Target, a bacterial YhcG N-terminal domain-containing protein: MSTLTPNFDYEEMLLQAINHIRDGRNYLAKQISSTISSVYWNIGKLLFDRHLEEGYGSGVVKQLSVDLKREFPDMGLSPRNLWYMKRFYERYYQADTKLQRCVAVLPWRHNILPL

Starting minibinder: MSMFEEFERLFLERLRDNPDESPREAFYETMAYIGKEYGDDDDGPSPEENREFDEMVDQAIELLERVLAQ

Predicted structure:
Amino acid sequence: MSTLTPNFDYEEMLLQAINHIRDGRNYLAKQISSTISSVYWNIGKLLFDRHLEEGYGSGVVKQLSVDLKREFPDMGLSPRNLWYMKRFYERYYQADTKLQRCVAVLPWRHNILPL
Amino acid sequence: MSMFEEFERLFLERLRDNPDESPREAFYETMAYIGKEYGDDDDGPSPEENREFDEMVDQAIELLERVLAQ
């Protein structure tokens, strides 16, 4: 309280209300960004978890591409990109874990979500 | 232009043009764009294409690390 009258408290109340609204907007934006998963990341993870290999797994990935293109024809779901999604997930997952350990600070720093 | 050179150009351009976007989000979006551009083929990648992609990913991760360290 920096003033002698109640009217000065109004300006501080207004500022606090504004800050609460800004904080709420920032939180919502972070949740949208943090909950939006890249299709590429999730498909790459799916292929990685299935242990698909380019030799014996190539027929499976080709069929998957055909089936996915029927549903989503313009999303870059050709077999080559499906293999790139797997390779990216595998390499980035290991590096992301390392990056999080190197830069993660709690509780007084903002965390960067893994995605 | 190499795959990494194109990634670097687009990633840095995206960071410059969108200062409120986090570097990690710019990285993911740029990677998806590059994968779509170079992966538009019904044949799977050759061993050489895999090496080029892996090298691009590794260099892109190093670039992200440098940006995050700033």

All structures and binding effects described here are predicted by computation, and none has been measured.

## Step 1: positions 24 and 49

What does p.Arg24Asp/p.Glu49Asn, in the binder's second and third helices, do to the starting baseline?

Prediction: The pair is strongly deleterious. Arg24 originally forms a salt bridge with target Asp96, and Glu49 with target Arg80. The variant cannot be placed reliably, so its contacts are unknown. Reversing the charge that faces Asp96 could cause repulsion, but neither substitution is tested alone.

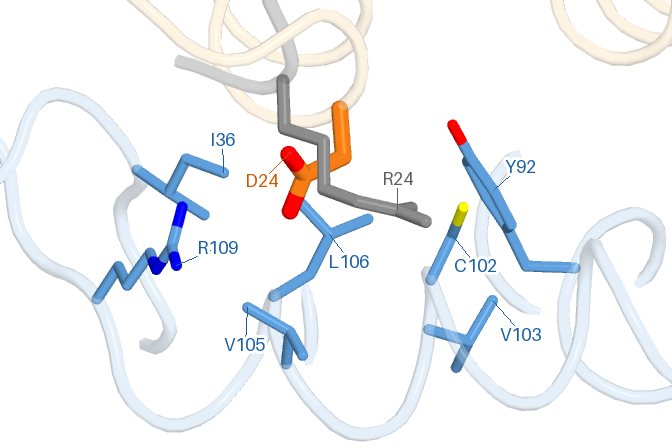
Position 24 in p.Arg24Asp, with the old side chain gray, the new one orange and target residues, including Tyr92, Val103 and Arg109, blue. Throughout, dashed lines are the polar contacts of just the one model drawn; the text goes by what most predictions agree on, which may be fewer bonds.

## Step 2: positions 31, 36, 49 and 53

How does p.Met31Tyr/p.Lys36Ile/p.Glu49Lys/p.Phe53Val compare?

Prediction: It ranks far worse, with no dependable binding mode. In the baseline, Met31 and Phe53 both meet target Phe88, and Lys36 hydrogen-bonds to the backbone of target Asp74. The substitutions resize two hydrophobic side chains, remove that donor and put a positive charge where Glu49 faced target Arg80. Any of these could contribute.

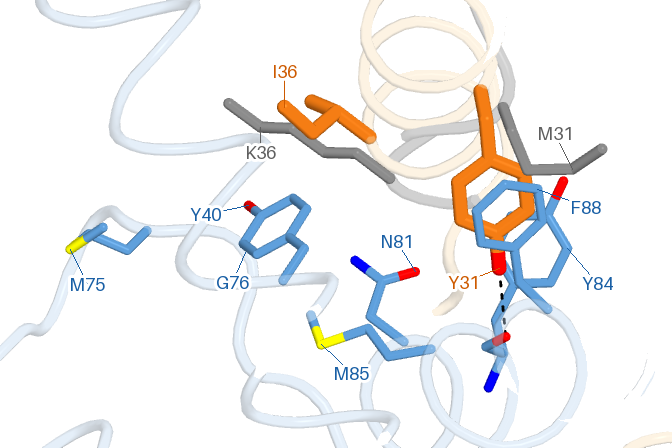
p.Lys36Ile and p.Met31Tyr with target Tyr40, Met75, Gly76 and Phe88.

## Step 3: positions 32 and 45

What follows from p.Ala32Val/p.Pro45Gly, in helix 2 and the loop after it?

Prediction: Predicted affinity is much lower. Val32 still touches target Tyr40, but where Pro45 rested against target Arg80, Trp83 and Tyr84, glycine only grazes Trp83. The binder shifts, and its Gly39 and Asp41 lose backbone hydrogen bonds to target Asn81 and Arg80. A floppier loop or a crowding valine may be responsible.

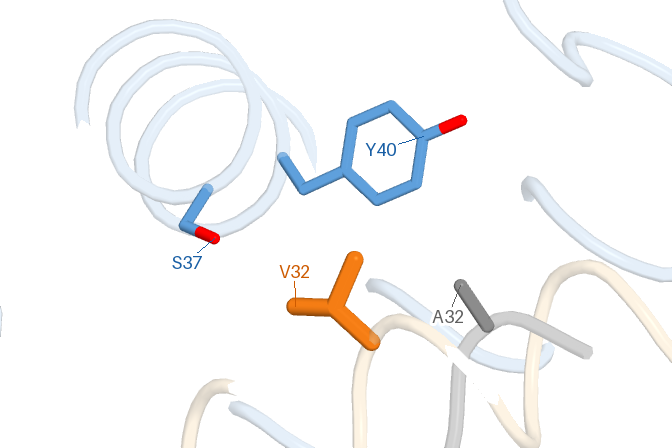
p.Ala32Val with target Ser37 and Tyr40.

## Step 4: positions 28, 40, 46 and 54

Where does p.Tyr28Met/p.Asp40Pro/p.Ser46Thr/p.Asp54Glu rank?

Prediction: It ranks worse. Met28 keeps contact with target Phe88 but cannot make tyrosine's hydrogen bonds to target Tyr92 and the Pro114 backbone. Glu54 pairs with target Arg87 only, whereas aspartate also paired with Arg91. Loop positions 40 and 46 hardly engage the target, yet the backbone bonds of binder Gly39 and Asp41 vanish, perhaps because proline constrains the chain between them.

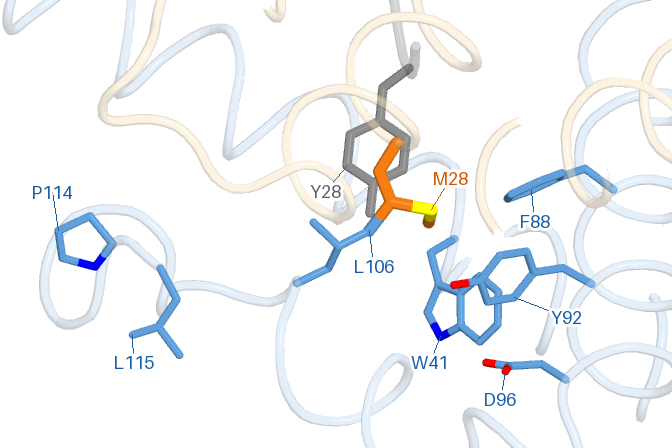
p.Tyr28Met with target Trp41, Phe88, Tyr92 and Pro114.

## Step 5: position 44

What is the effect of p.Gly44Glu, in the binder's loop?

Prediction: This substitution is predicted to be beneficial and enters the baseline. Glycine only skims target Arg80 and Trp83. Glutamate lies against target Ser58 and Trp83 and hydrogen-bonds to the tryptophan. The gain probably comes from reaching unused surface with a side chain that can accept a hydrogen bond.

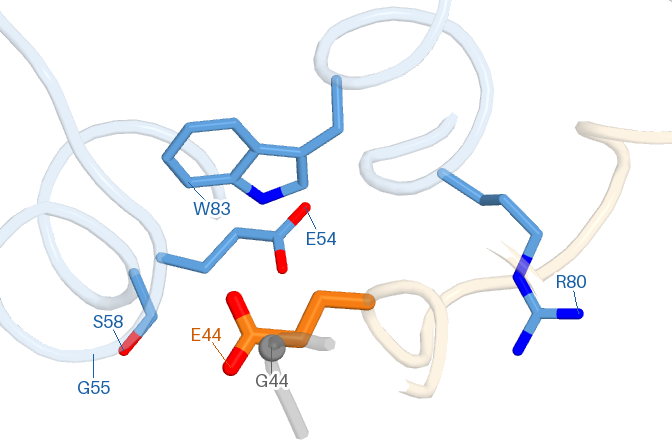
p.Gly44Glu with target Ser58, Arg80 and Trp83.

## Step 6: positions 42 and 58

How does the binder fare with p.Asp42Met/p.Asp58Asn?

Prediction: It ranks far below the new baseline. In the loop, Met42 keeps contact with target Pro79 but gives up the salt bridge to target Lys69. On helix 3, Asn58 only brushes target Arg91, which aspartate paired with. Two charge pairs go together, so their separate costs are unclear.

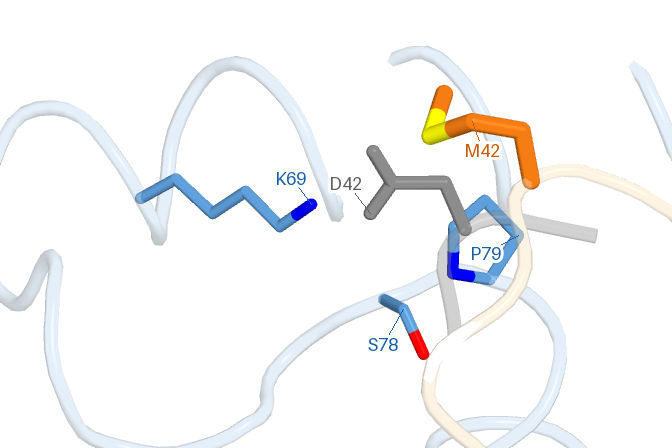
p.Asp42Met with target Lys69, Ser78 and Pro79.

## Step 7: positions 28, 31, 45 and 49

What happens with p.Tyr28Phe/p.Met31Lys/p.Pro45Leu/p.Glu49Arg?

Prediction: The effect is strongly deleterious, leaving the complex too uncertain to interpret. Phe28 lacks tyrosine's hydroxyl, Lys31 puts a charge where methionine met target Phe88, Leu45 removes the proline ring beside target Trp83, and Arg49 matches the charge of its former partner, target Arg80. None can be singled out.

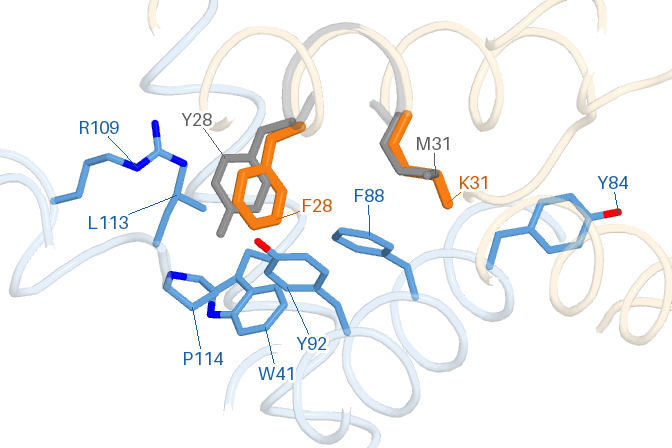
p.Tyr28Phe and p.Met31Lys, laid onto the baseline pose, with target Trp41, Phe88 and Tyr92.

## Step 8: positions 44 and 54

How does p.Glu44Lys/p.Asp54Phe affect binding?

Prediction: Predicted affinity is far lower, and no trustworthy pose emerges. Lysine cannot accept a hydrogen bond from target Trp83 as Glu44 can. Phenylalanine cannot replace the salt bridges from Asp54 to target Arg87 and Arg91. Both carboxylates plausibly suit their surroundings, though this step cannot separate them.

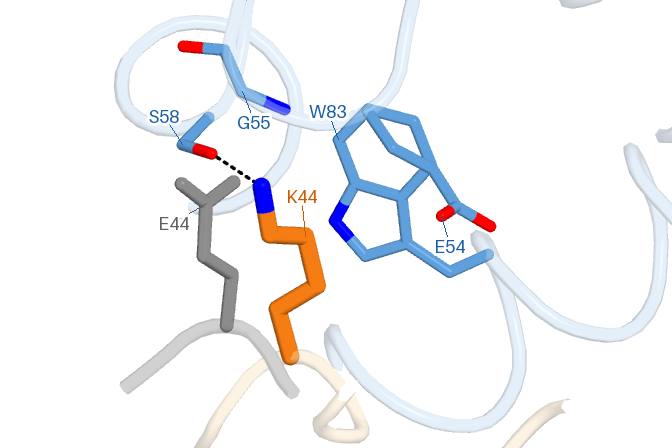
p.Glu44Lys with target Glu54, Ser58 and Trp83.

## Step 9: positions 28, 29, 64 and 68

What comes of p.Tyr28Met/p.Glu29His/p.Leu64Ala/p.Leu68Ala, spread over helices 2 and 3?

Prediction: The set is predicted to be roughly neutral and is not kept. The binder repositions, with Met28 against target Ser37, Tyr40, Trp41 and Phe88. His29 loses glutamate's hydrogen bonds to target Ser33 and Ser37, while binder Arg14 and Glu21 gain bonds to Ser33. Both leucines were peripheral, and Ala68 now meets target Leu99. New contacts may offset lost ones, which suggests Tyr28 is not indispensable.

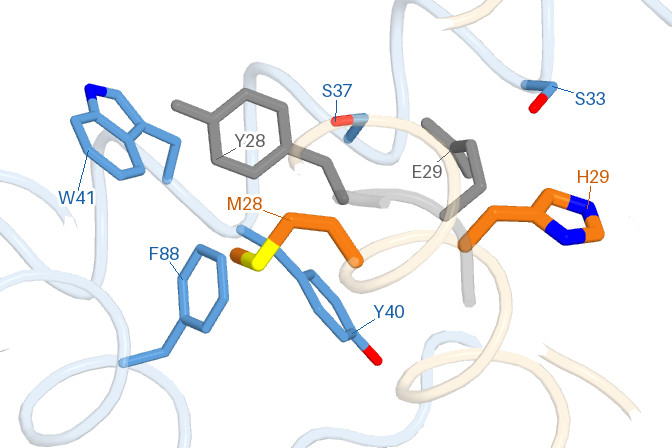
p.Tyr28Met and p.Glu29His, with the old binder laid onto the new pose, beside target Ser33, Ser37, Trp41 and Phe88.

## Step 10: position 42

What does p.Asp42Gln do on its own?

Prediction: The ranking is essentially unchanged, and the baseline stays. Glutamine loses the salt bridge to target Lys69 and makes only glancing contact with target Pro79. That bridge therefore seems dispensable, so the drop in step 6 more likely reflects Asn58, or methionine in particular at position 42.

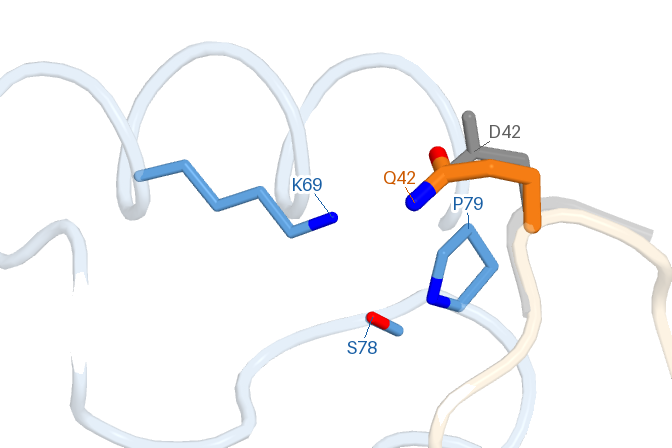
p.Asp42Gln with target Lys69, Ser78 and Pro79.

## Step 11: position 31

How does p.Met31Asp, on helix 2, rank?

Prediction: It ranks far worse, and the model finds no reliable placement. Met31 lies against target Phe88, where a short, charged side chain would shed water with little in return. The lysine and tyrosine variants also fare badly, although in combination. The site probably prefers a flexible, nonpolar residue.

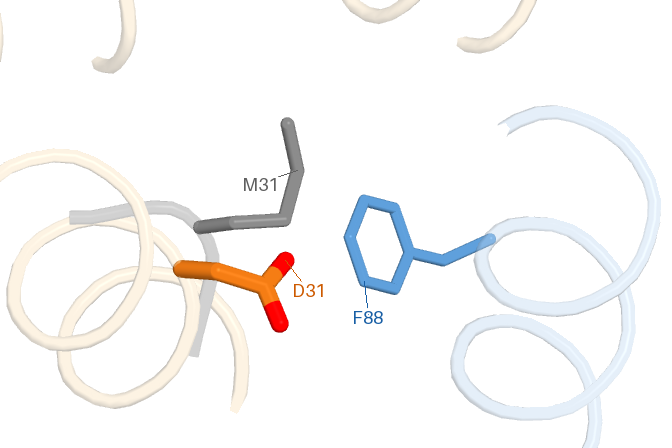
p.Met31Asp, laid onto the baseline pose, with target Phe88.

## Step 12: positions 40 and 43

What is the result of p.Asp40Glu/p.Asp43Gln, both in the loop?

Prediction: Predicted affinity is lower. Position 40 loses its faint contact with target Ser78, and Gln43 lacks the hydrogen bond that the Asp43 backbone made to target Arg80. Binder Tyr28 also moves from target Tyr92 and Pro114 toward Ser37 and Trp41. Removing negative charge near Arg80 may disturb how the loop sits.

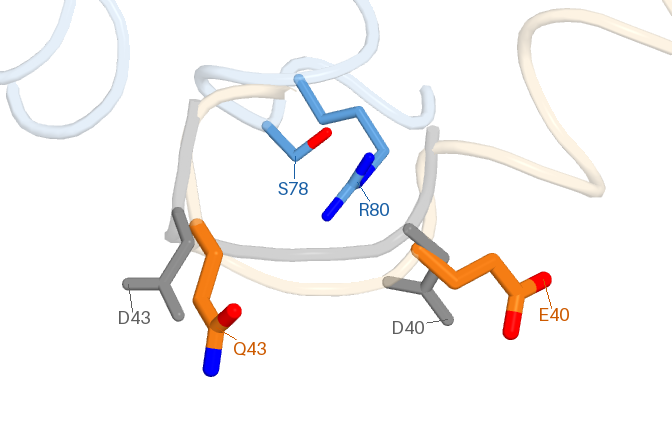
p.Asp43Gln and p.Asp40Glu with target Ser78 and Arg80.

## Step 13: positions 36 and 41

How does p.Lys36Arg/p.Asp41Ser compare with the baseline?

Prediction: It ranks better, and both substitutions are carried forward. In the baseline, Lys36 of helix 2 simply contacts target Gly76. Arginine adds contact with target Met75 and a hydrogen bond to the Asp74 backbone, plausibly through its greater reach and extra donors. Ser41 gives up a salt bridge to target Arg80 but keeps the backbone bond, suggesting that charge is optional here.

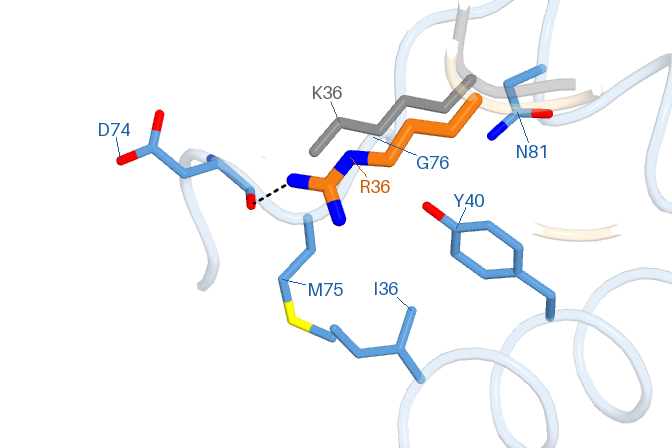
p.Lys36Arg with target Asp74, Met75 and Gly76.

## Step 14: positions 41 and 43

What do the loop substitutions p.Ser41Pro/p.Asp43Trp bring?

Prediction: They are predicted to be highly deleterious, with no credible complex to inspect. Both original residues hydrogen-bond to target Arg80 through their backbones. Proline has no amide hydrogen and restricts backbone angles, while tryptophan adds bulk and removes a charge. Either could disrupt the loop's fit.

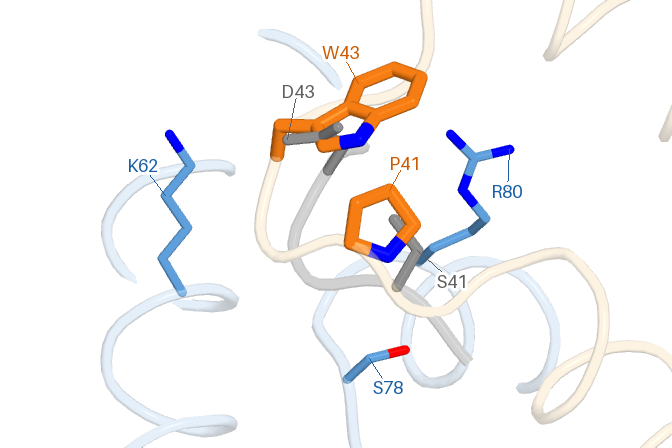
p.Ser41Pro and p.Asp43Trp with target Lys62, Ser78 and Arg80.

## Step 15: positions 27, 35, 43 and 49

What does p.Phe27Leu/p.Gly35Gln/p.Asp43Glu/p.Glu49Gln do?

Prediction: Predicted affinity is higher, and all four join the baseline. On helix 2, Gln35 reaches target Tyr40 and hydrogen-bonds to the Tyr84 backbone, where glycine offered almost nothing. Leu27 preserves contact with target Phe88 and Tyr92, and Glu43 keeps the backbone bond to target Arg80, which gains a further bond from binder Ser41. Gln49 drops its salt bridge to Arg80, so that pair appears unnecessary. Gln35 is a plausible source of the gain but is not tested alone.

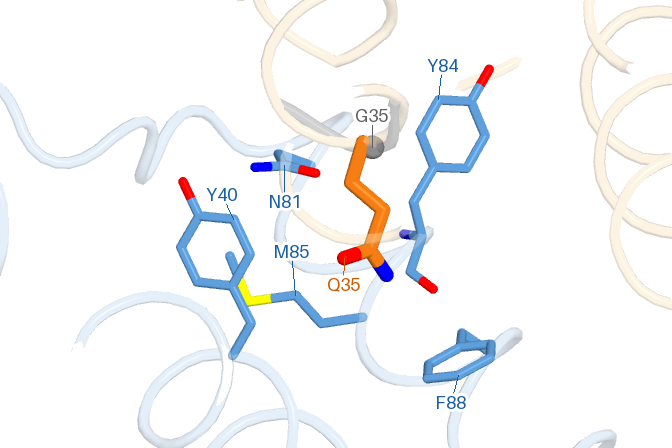
p.Gly35Gln with target Tyr40, Asn81 and Tyr84.

## Step 16: positions 29 and 50

Where does p.Glu29Arg/p.Asn50Asp leave the binder?

Prediction: It ranks worse and is not kept. Arg29 trades hydrogen bonds with target Ser33 and Ser37 for one with Ser34. On helix 3, Asn50 hydrogen-bonded to target Glu54 and Arg87. Aspartate bonds to target Tyr84 instead and brings a like charge close to Glu54. That repulsion may contribute, along with hydrogen bonds lost by binder Gln35 and Ser41.

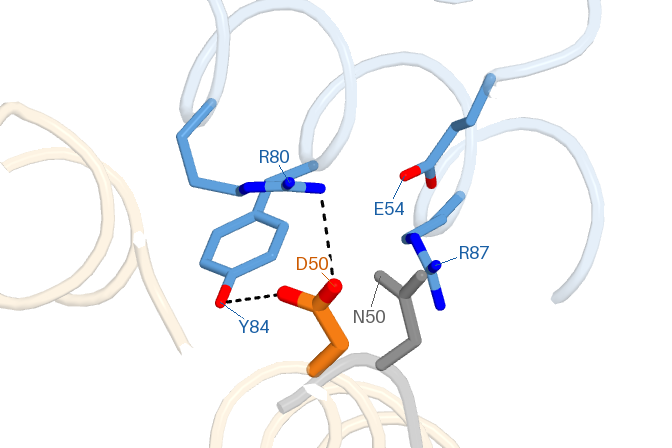
p.Asn50Asp with target Glu54, Arg80, Tyr84 and Arg87.

## What the predictions favor

The best design combines steps 5, 13 and 15. It has a confidently modelled interface and ranks far better than the start.

Final sequence: MSMFEEFERLFLERLRDNPDESPREALYETMAYIQREYGDSDEEPSPEQNREFDEMVDQAIELLERVLAQ

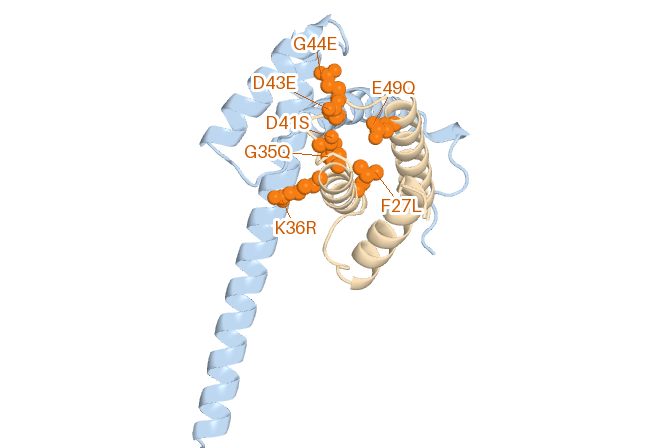
The final complex, with the target pale blue, the binder pale orange and side chains that differ from the start as orange spheres.

The predictions favor hydrophobic cover for target Phe88 and Tyr92, supplied by binder Leu27, Tyr28, Met31, Phe53, Val57 and Ile61. Charged partners border this patch: binder Asp54 and Asp58 face target Arg87 and Arg91, and binder Arg24 faces target Asp96. Apart from Met31, support for these positions comes from contacts and combined substitutions.

In the binder's loop, the models favor intact backbone bonds from positions 39, 41 and 43 to target Asn81 and Arg80, with Pro45 beside target Trp83. Long polar side chains appear useful where they reach hydrogen-bond partners, most clearly binder Glu44 and possibly Gln35 and Arg36. The salt bridges at binder positions 41, 42 and 49 look optional.

The clearest thing to avoid is aspartate at binder position 31, and probably any charge there. With less certainty, the predictions also disfavor proline at binder positions 40 and 41, replacing Pro45, neutralizing Asp54 or Asp58, and putting an acid at position 50, next to target Glu54.